The target was AlpA, a phage transcriptional regulator from Desulfovibrionales, and the starting design was a nanobody (VHH) of 126 residues. Every structure described here was computed, and every gain, loss or neutral result is likewise an estimate from a model, with nothing measured.

Target sequence: MSITLPETGFVRLPQVLQIIPVCKAAWWKGIVEGRYPKGVKLAPRTTAWRVEDIRALIDRLSNEGGA

Starting nanobody: QVQLQESGGGLVQAGGSLRLSCAASGSIDGPYVRGWYRQAPGKEREFVAGIDDDGDTLYADSVKGRFTISRDNAKNTVYLQMNSLKPEDTAVYYCAVIPLVYDARDTGGREGKDYWGQGTQVTVSS

A model of the two together, with the target as the first chain:
């Protein structure tokens, strides 16, 4: 495991997709289906995901797969 | 802030085609998906097809290869071309705008607000 999620703050889409290795289309599909968290618009051209939301997703995926 | 109007629904025989249209008024900032959901009687609303700001398309597995989503940005309109229709496709089809992000200062909450049309009925007879 060489990919590190910051303890707090925000990550942009390239980092999200390194951590949750799906293609961009699958990521958007997860959002529209309600399985993945929506992003946060921090500024007009700055979209990111809260680290807490990505961590919660990782926890859900880990617990569903093996409790 | 966004109002959606569907059109193009109706009755069609199995194997036939329909084209749905969804005109939008108003605007939202940031990335979003425009698309279609459907709901058959007694069932949950399900995603059908969507198109994002970059023009990338998304399809439910049940409609891949039969349905095509497209848009005309000048008219602020999204289309769903439905070919090879089956009785299982019978449902009320809802146009939607689903923001993929929310503004950190948005008073509408963390999830942002999804926008929905009133629905158009599609009925496929055998």
């Amino acid at each position: 495991m060489s990919i590190t999620l910051p303890e707090t703050g925000f990550v942009r889409l390239p980092q999200v997709l390194q951590i949750i290795p799906v293609c961009k289309a699958a990521w958007w599909k997860g959002i529209v289906e309600g399985r993945y968290p929506k992003g946060v618009k921090l500024a007009p051209r700055t979209t990111a995901w809260r680290v807490e939301d990505i961590r919660a997703l990782i926890d859900r995926l880990s617990n569903e797969g093996g409790a | 802030q966004v109002q959606l109007q569907e059109s193009g629904g109706g009755l069609v025989q199995a194997g036939g085609s329909l084209r749905l249209s969804c005109a939008a008024s108003g605007s939202i900032d940031g990335p979003y998906v425009r698309g279609w959901y459907r709901q058959a009687p007694g069932k949950e609303r399900e995603f059908v097809a969507g198109i994002d700001d970059d023009g990338d398309t998304l399809y439910a597995d049940s409609v891949k290869g039969r349905f095509t989503i497209s848009r005309d940005n000048a008219k602020n309109t999204v289309y769903l071309q439905m070919n090879s229709l089956k009785p299982e496709d019978t449902a009320v089809y809802y146009c939607a705008v689903i923001p993929l992000v929310y503004d950190a200062r948005d008073t509408g909450g963390r999830e942002g607000k999804d926008y929905w049309g009133q629905g158009t009925q599609v009925t496929v007879s055998s």

Residues are numbered sequentially along each chain, without an antibody numbering scheme. In the starting complex, the binder's CDR3 lay along a target strand, with Leu100 and Tyr102 making backbone hydrogen bonds to target Gly39, and Tyr102 also to target Lys41. Leu100 rested against target Trp28 and Ile31, and binder Val101 against target Gly39 and Thr47. Target Lys38 was held by the backbones of binder Pro99 and Glu111 and by a salt bridge from Asp114. Binder Arg110 paired with target Asp53 while lying near the like charge of target Arg50.

The rest of the interface covered a target helix. Binder Val33, Phe47 and Ile98 gathered around target Val32, whose backbone formed a hydrogen bond with binder Tyr37. Nearby, binder Tyr59 and Asp61 engaged target Lys29.

## Variant 1: Asp114 to Asn

Changing Asp114 to Asn in CDR3 was predicted to be harmless but brought no gain. The salt bridge with target Lys38 became a hydrogen bond to the same residue. Asparagine is close to aspartate in size and can still accept a hydrogen bond from lysine, which suggests that a full negative charge was not needed here. The starting design remained the template, the best design so far and the basis for the next change.

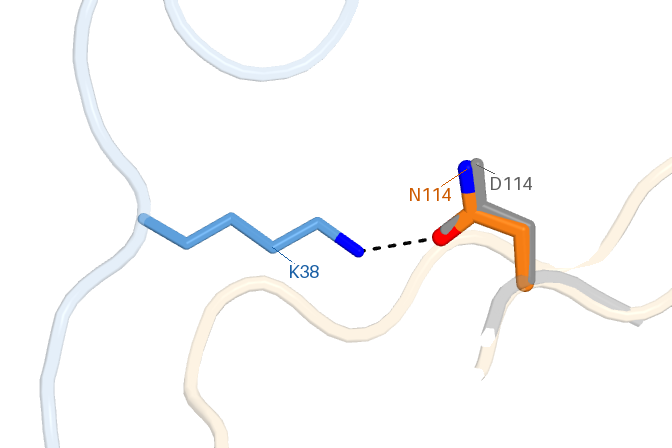
Asp114 to Asn beside target Lys38, with the old side chain in gray, the new one in orange and the target residue in blue. These views use one predicted model apiece and draw its polar contacts as dashes; only those that persist from model to model count as bonds in the text.

## Variant 2: Gly30 to Tyr

Gly30 to Tyr, in CDR1, left predicted binding about the same. The glycine had only grazed target Lys41, whereas the tyrosine lay against it, and binder Val33 and Asp52 picked up contact with target Trp28. However, binder Tyr37 lost its hydrogen bond to the backbone of target Val32. These differences may have offset one another, and the template was kept.

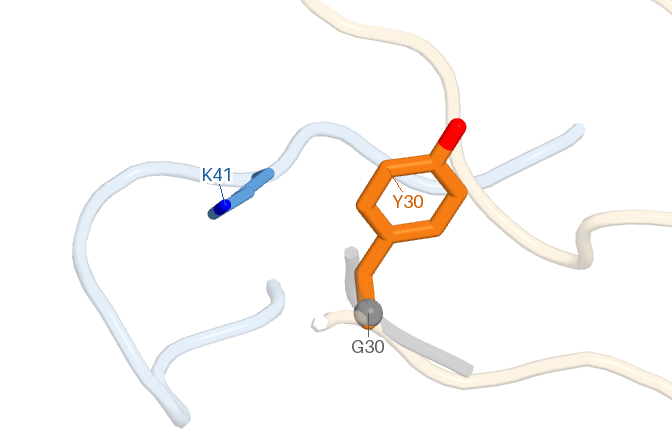
Gly30 to Tyr, shown with target Lys41.

## Variant 3: Asp52 to Glu and Pro99 to Ala

Together, Asp52 to Glu in CDR2 and Pro99 to Ala in CDR3 gave a predicted gain. Binder Asp52 had scarcely reached target Trp28, but glutamate, longer by a methylene group, settled against it. At position 99, the backbone hydrogen bond to target Lys38 was present before and after. The added reach could explain the gain, as could releasing the loop from proline's constraint, but neither change was tried alone. Both were carried forward in the new template.

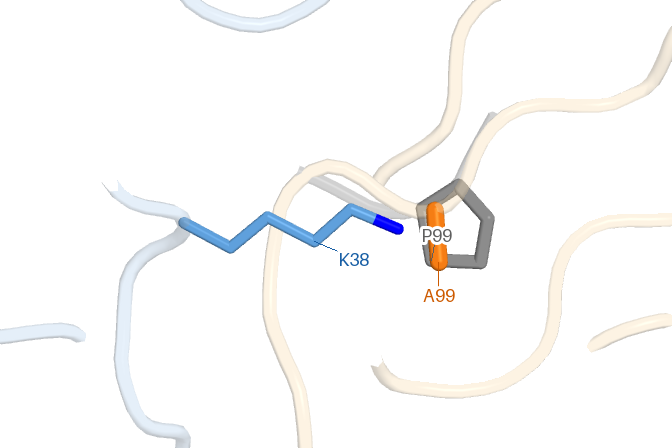
Pro99 to Ala, shown with target Lys38.

## Variant 4: Ile28 to Val

The model was indifferent to changing Ile28 to Val in CDR1. Neither side chain made lasting contact with the target, so the removal of a methyl group presumably had little bearing on the interface. The template retained Ile28.

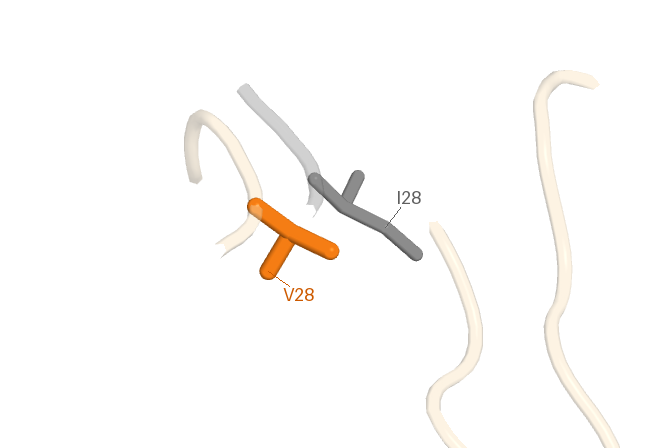
Ile28 to Val, with no target residue near enough to be drawn.

## Variant 5: Val101 to Ala

Val101 to Ala, in CDR3, made the design more likely to bind, by the model. Valine had touched target Gly39 and Thr47, while alanine sat against Gly39 and Val40. CDR1 also engaged target Lys41, through a backbone hydrogen bond from binder Gly30 and packing by Pro31. A plausible reading is that the branched valine had acted as a spacer, and that a lone methyl group let both loops fit the strand more closely. This variant became the template.

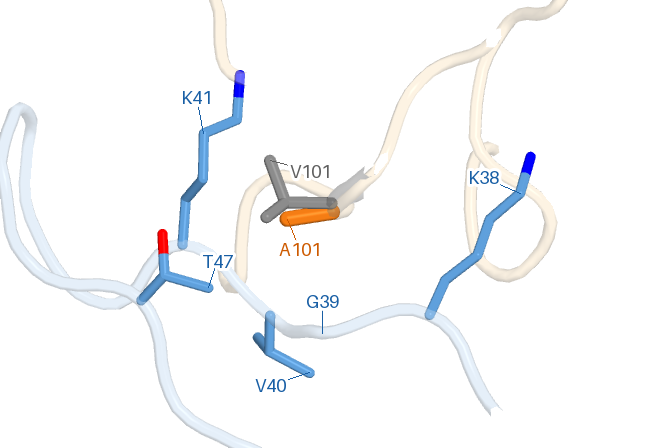
Val101 to Ala among target Lys38, Gly39, Val40, Lys41 and Thr47.

## Variant 6: Ala101 to Gln

Changing Ala101 to Gln produced a predicted loss. Glutamine lay against target Gly39 and Lys41 and added a hydrogen bond to target Thr47, but binder Gly30 and Pro31 both let go of Lys41. The longer side chain apparently displaced CDR1, at a cost that its new hydrogen bond did not repay. Alanine stayed in the template.

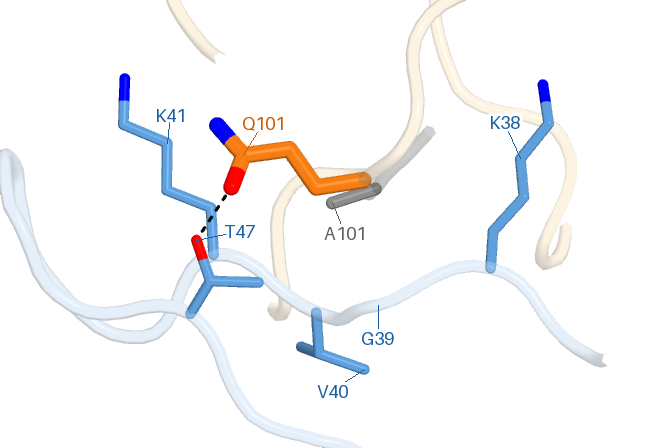
Ala101 to Gln, with target residues Lys38 through Lys41 and Thr47.

## Variant 7: Ala101 to His

Ala101 to His was predicted to be very harmful. Histidine contacted target Gly39 and Lys41 in place of Gly39 and Val40, and the links from binder Gly30 and Pro31 to Lys41 disappeared again. A rigid ring is probably harder to accommodate here than a flexible glutamine, and it made no hydrogen bond to target Thr47 in return. The change was not adopted.

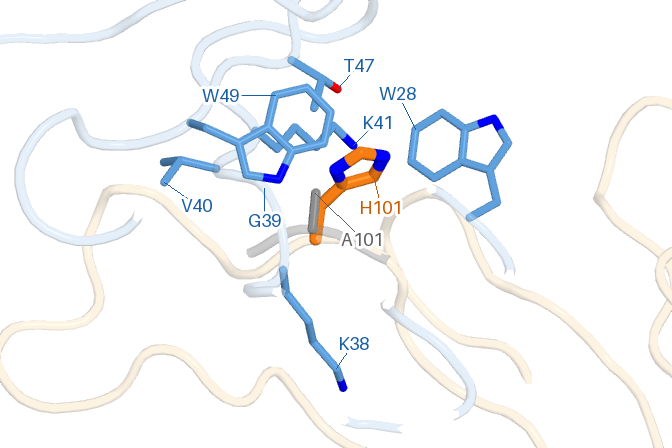
Ala101 to His, surrounded by target residues including Trp28, Gly39, Lys41, Thr47 and Trp49.

## Variant 8: Ala101 to Ile and Ala104 to Val

With Ala101 to Ile and Ala104 to Val, both in CDR3, the design was far less likely to bind, by the model. Val104 preserved the backbone hydrogen bond with target Lys41 and added packing against target Val40 and Leu42. Ile101 met target Gly39 and Lys41, while binder Gly30 and Pro31 lost their hold on that lysine. The resemblance to the glutamine and histidine variants points to crowding at position 101, although a cost from Val104 cannot be excluded. Neither change was kept.

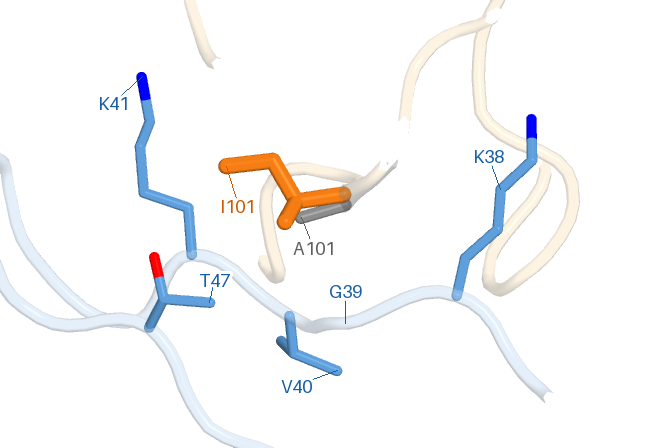
Ala101 to Ile beside target Lys38, Gly39, Val40, Lys41 and Thr47.

## Variant 9: Pro31 to Ile and Tyr102 to Met

A predicted loss followed from combining Pro31 to Ile in CDR1 with Tyr102 to Met in CDR3. Methionine maintained the backbone pairing with target Gly39 and Lys41. The new isoleucine touched target Thr47 where proline had touched Lys41, and binder Gly30 lost its hydrogen bond to that lysine.

Elsewhere, binder Asp54 gained a salt bridge with target Lys24, and binder Arg110 was no longer close to target Arg50, yet these seemingly favorable shifts were not enough. The loss may reflect the disturbed CDR1, the missing aromatic ring or both. The template was unchanged.

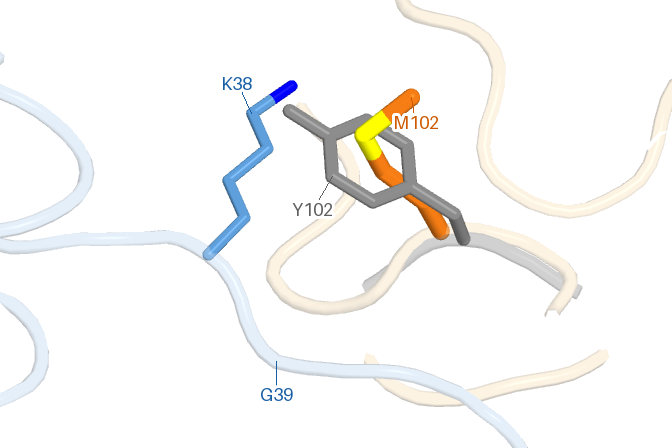
Tyr102 to Met, shown with target Lys38 and Gly39.

## Variant 10: Asp114 to Leu

Asp114 to Leu caused a large predicted loss. Aspartate had formed a salt bridge with target Lys38, and with leucine in its place the model could not position the nanobody reliably. Leucine offers lysine neither a charge nor a side-chain hydrogen bond acceptor. Since asparagine had been tolerated in the starting design, the likely requirement was a polar partner for Lys38. The template kept Asp114.

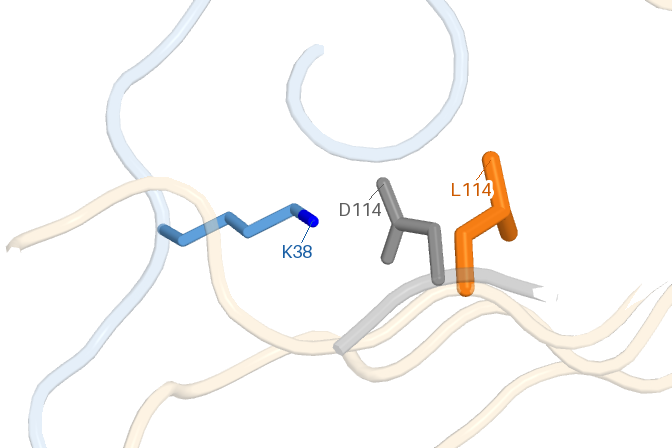
Asp114 to Leu next to target Lys38.

## Variant 11: Leu100 to Val

Shortening Leu100 to Val in CDR3 was predicted to be harmful. Valine still touched target Trp28 and Ile31 and kept the backbone hydrogen bond with target Gly39, and binder Asp54 gained a salt bridge to target Lys24. The contacts alone therefore did not explain the loss. The smaller side chain may have filled the hydrophobic site less completely, and it was not carried forward.

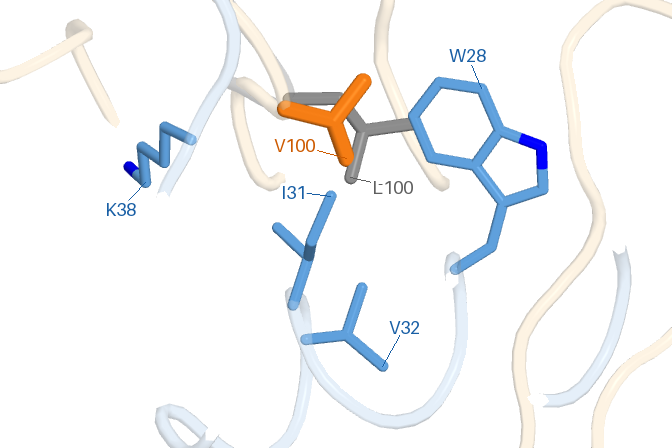
Leu100 to Val among target Trp28, Ile31, Val32 and Lys38.

## Variant 12: Glu52 to Trp

By the model, changing binder Glu52 to Trp made binding much less likely. Glutamate had rested against target Trp28, but the tryptophan variant yielded no dependable arrangement of the complex, so its contacts could not be read. Both aspartate and glutamate had been compatible with this site, which suggests that the indole was too bulky or that the acidic group mattered. Glu52 remained in the template.

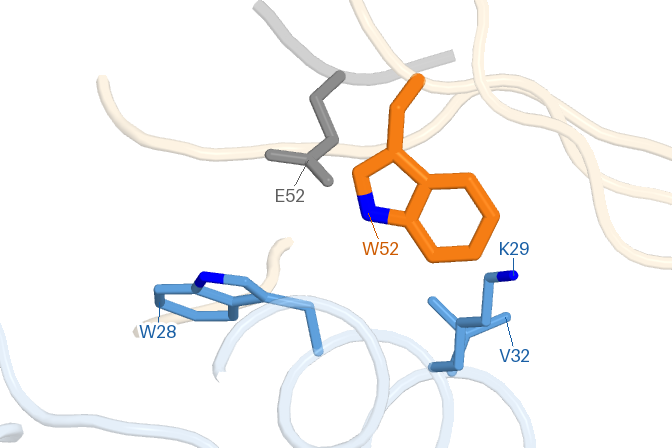
Binder Glu52 to Trp, shown with target Trp28, Lys29 and Val32.

## Variant 13: Arg34 to Met

Arg34 to Met, in CDR1, brought a predicted gain. Neither residue had a persistent contact with the target, but binder Ile98 recovered the packing against target Val32 that it had shown in the starting design. The effect was presumably indirect: replacing a long, charged side chain with a nonpolar one may have helped the base of CDR3 settle. The variant became the new template.

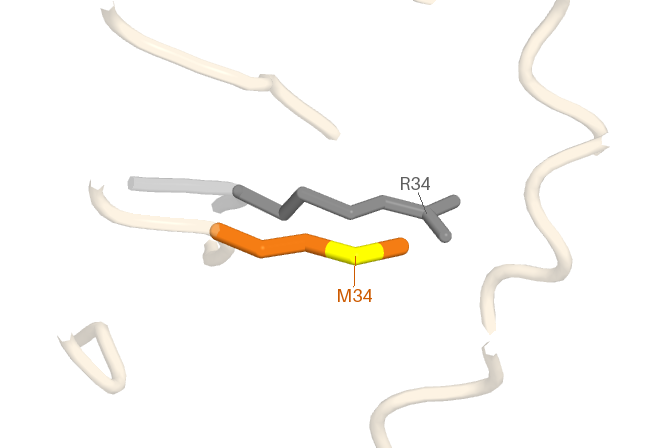
Arg34 to Met, with no target residue within drawing distance.

## Variant 14: Ile98 to Val

Changing Ile98 to Val in CDR3 was predicted to be neutral. Isoleucine had packed against target Val32, whereas valine only brushed Val32 and Lys38. That packing thus seemed to matter little by itself, perhaps because other binder residues also covered Val32. The result cautions against attributing the gain from Met34 to this contact alone. The template retained Ile98.

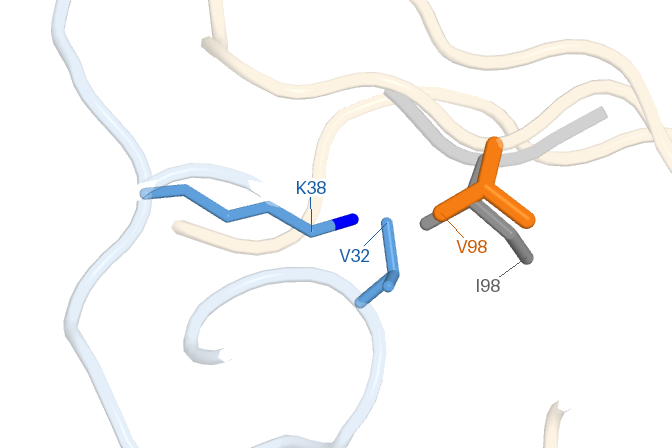
Ile98 to Val near target Val32 and Lys38.

## Variant 15: Pro31 to Leu

Pro31 to Leu left the design less likely to bind, by the model. Proline had lain against target Lys41, while leucine contacted target Trp28, and binder Ile98 came away from target Val32. Like the earlier isoleucine, this larger hydrophobic residue gave up Lys41 for another partner. Proline's compact ring and restricted backbone may have held CDR1 in a suitable shape, and it stayed in the template.

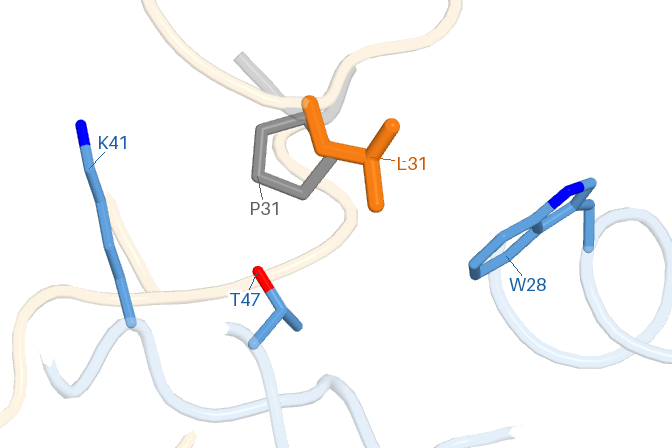
Pro31 to Leu, shown with target Trp28, Lys41 and Thr47.

## Variant 16: Leu100 to Trp

Enlarging Leu100 to Trp was predicted to be severely harmful. Leucine had fitted against target Trp28 and Ile31 while its backbone paired with target Gly39, but no trustworthy binding geometry emerged with tryptophan. Taken with the loss for valine, this suggests a hydrophobic site of limited size that valine underfilled and tryptophan overfilled. The change was discarded.

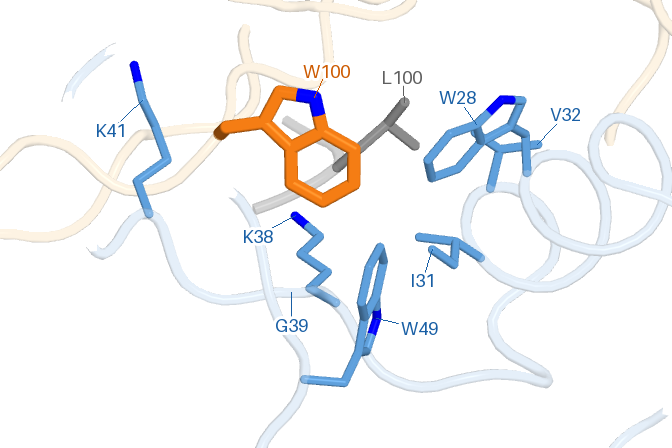
Leu100 to Trp, laid onto the earlier design's pose, with target residues including Trp28, Ile31, Val32, Gly39 and Trp49.

## Variant 17: Ala101 to Ile and Arg110 to Gln

Pairing Ala101 to Ile with Arg110 to Gln in CDR3 led to a large predicted loss. Ile101 contacted target Gly39, Lys41 and Thr47, and binder Pro31 lost Lys41. Gln110 made no sustained contact, so the likely repulsion from target Arg50 was gone, but so were the salt bridges with target Glu52 and Asp53. Binder Tyr102 also stopped packing against target Gly39, and binder Glu111 lost its backbone hydrogen bond to target Lys38.

Crowding at position 101 and the missing salt bridges could each have contributed, and this variant did not separate them. The template stood.

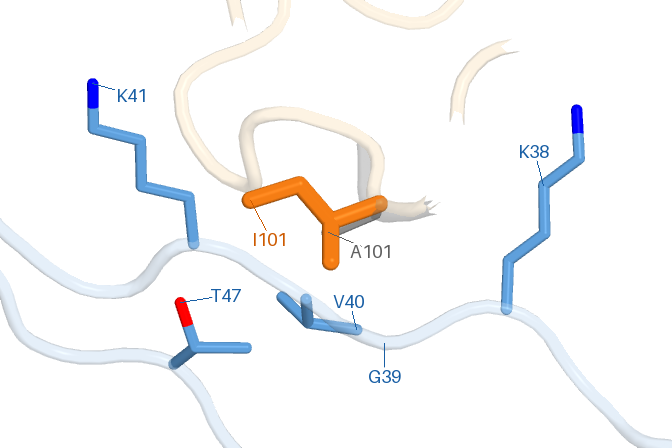
Ala101 to Ile, with target residues Lys38 through Lys41 and Thr47.

## Variant 18: Asp53 to Asn

Changing binder Asp53 to Asn in CDR2 had no appreciable effect on predicted binding. Neither residue engaged the target consistently, so the charge at this position appeared to matter little. The template kept the aspartate.

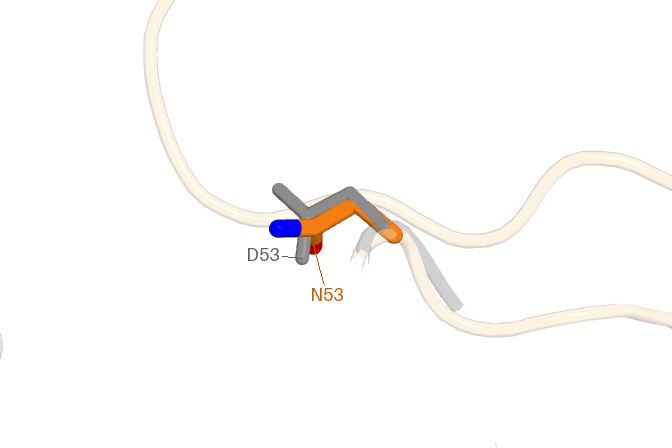
Binder Asp53 to Asn, with no target residue close enough to appear.

## The final design

The best design overall was variant 13, which differed from the start by Arg34 to Met, Asp52 to Glu, Pro99 to Ala and Val101 to Ala. By the model, it was far more likely to bind than the starting nanobody, and its interface was predicted with confidence.

Final nanobody: QVQLQESGGGLVQAGGSLRLSCAASGSIDGPYVMGWYRQAPGKEREFVAGIEDDGDTLYADSVKGRFTISRDNAKNTVYLQMNSLKPEDTAVYYCAVIALAYDARDTGGREGKDYWGQGTQVTVSS

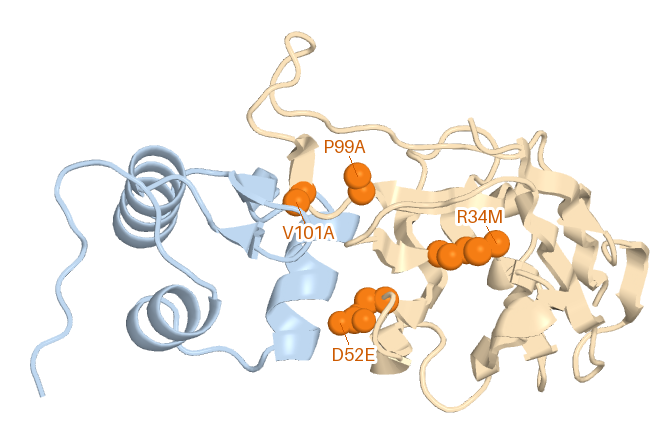
The whole final complex, with the target in pale blue, the binder in pale orange and the side chains that differ from the start as orange spheres.

The predictions favored a binder whose CDR3 paired backbone to backbone with target Gly39 and Lys41, through positions 100, 102 and 104. Within this stretch, size appeared decisive. Position 100 was best served by leucine, a medium hydrophobic side chain, against target Trp28 and Ile31. Position 101 did best with the small alanine, which seemed to leave room for binder Pro31 to meet target Lys41. Tyr102 also packed against the strand and hydrogen bonded to target Arg50, although its side chain was never tested alone.

Around this core, the model favored a polar partner for target Lys38 at position 114, either aspartate or asparagine. It also preferred methionine to arginine at position 34, outside the direct interface, and favored binder Glu52, against target Trp28, in combination with Ala99. On the helix, binder Val33, Tyr37 and Phe47 engaged target Val32, and Leu58 covered target Ala25 and Trp28. Salt bridges joined binder Asp54 to target Lys24, binder Asp61 to target Lys29, and binder Arg110 to target Glu52 and Asp53. The individual worth of these helix contacts and salt bridges was not established.

The predictions argued against larger side chains at position 101, tryptophan at 52 or 100, valine at 100, a nonpolar residue at 114 and bulkier hydrophobic replacements for Pro31. Overall, they favored side chains that fitted the available space and let neighboring loops stay seated, even where a larger one would have added a contact of its own.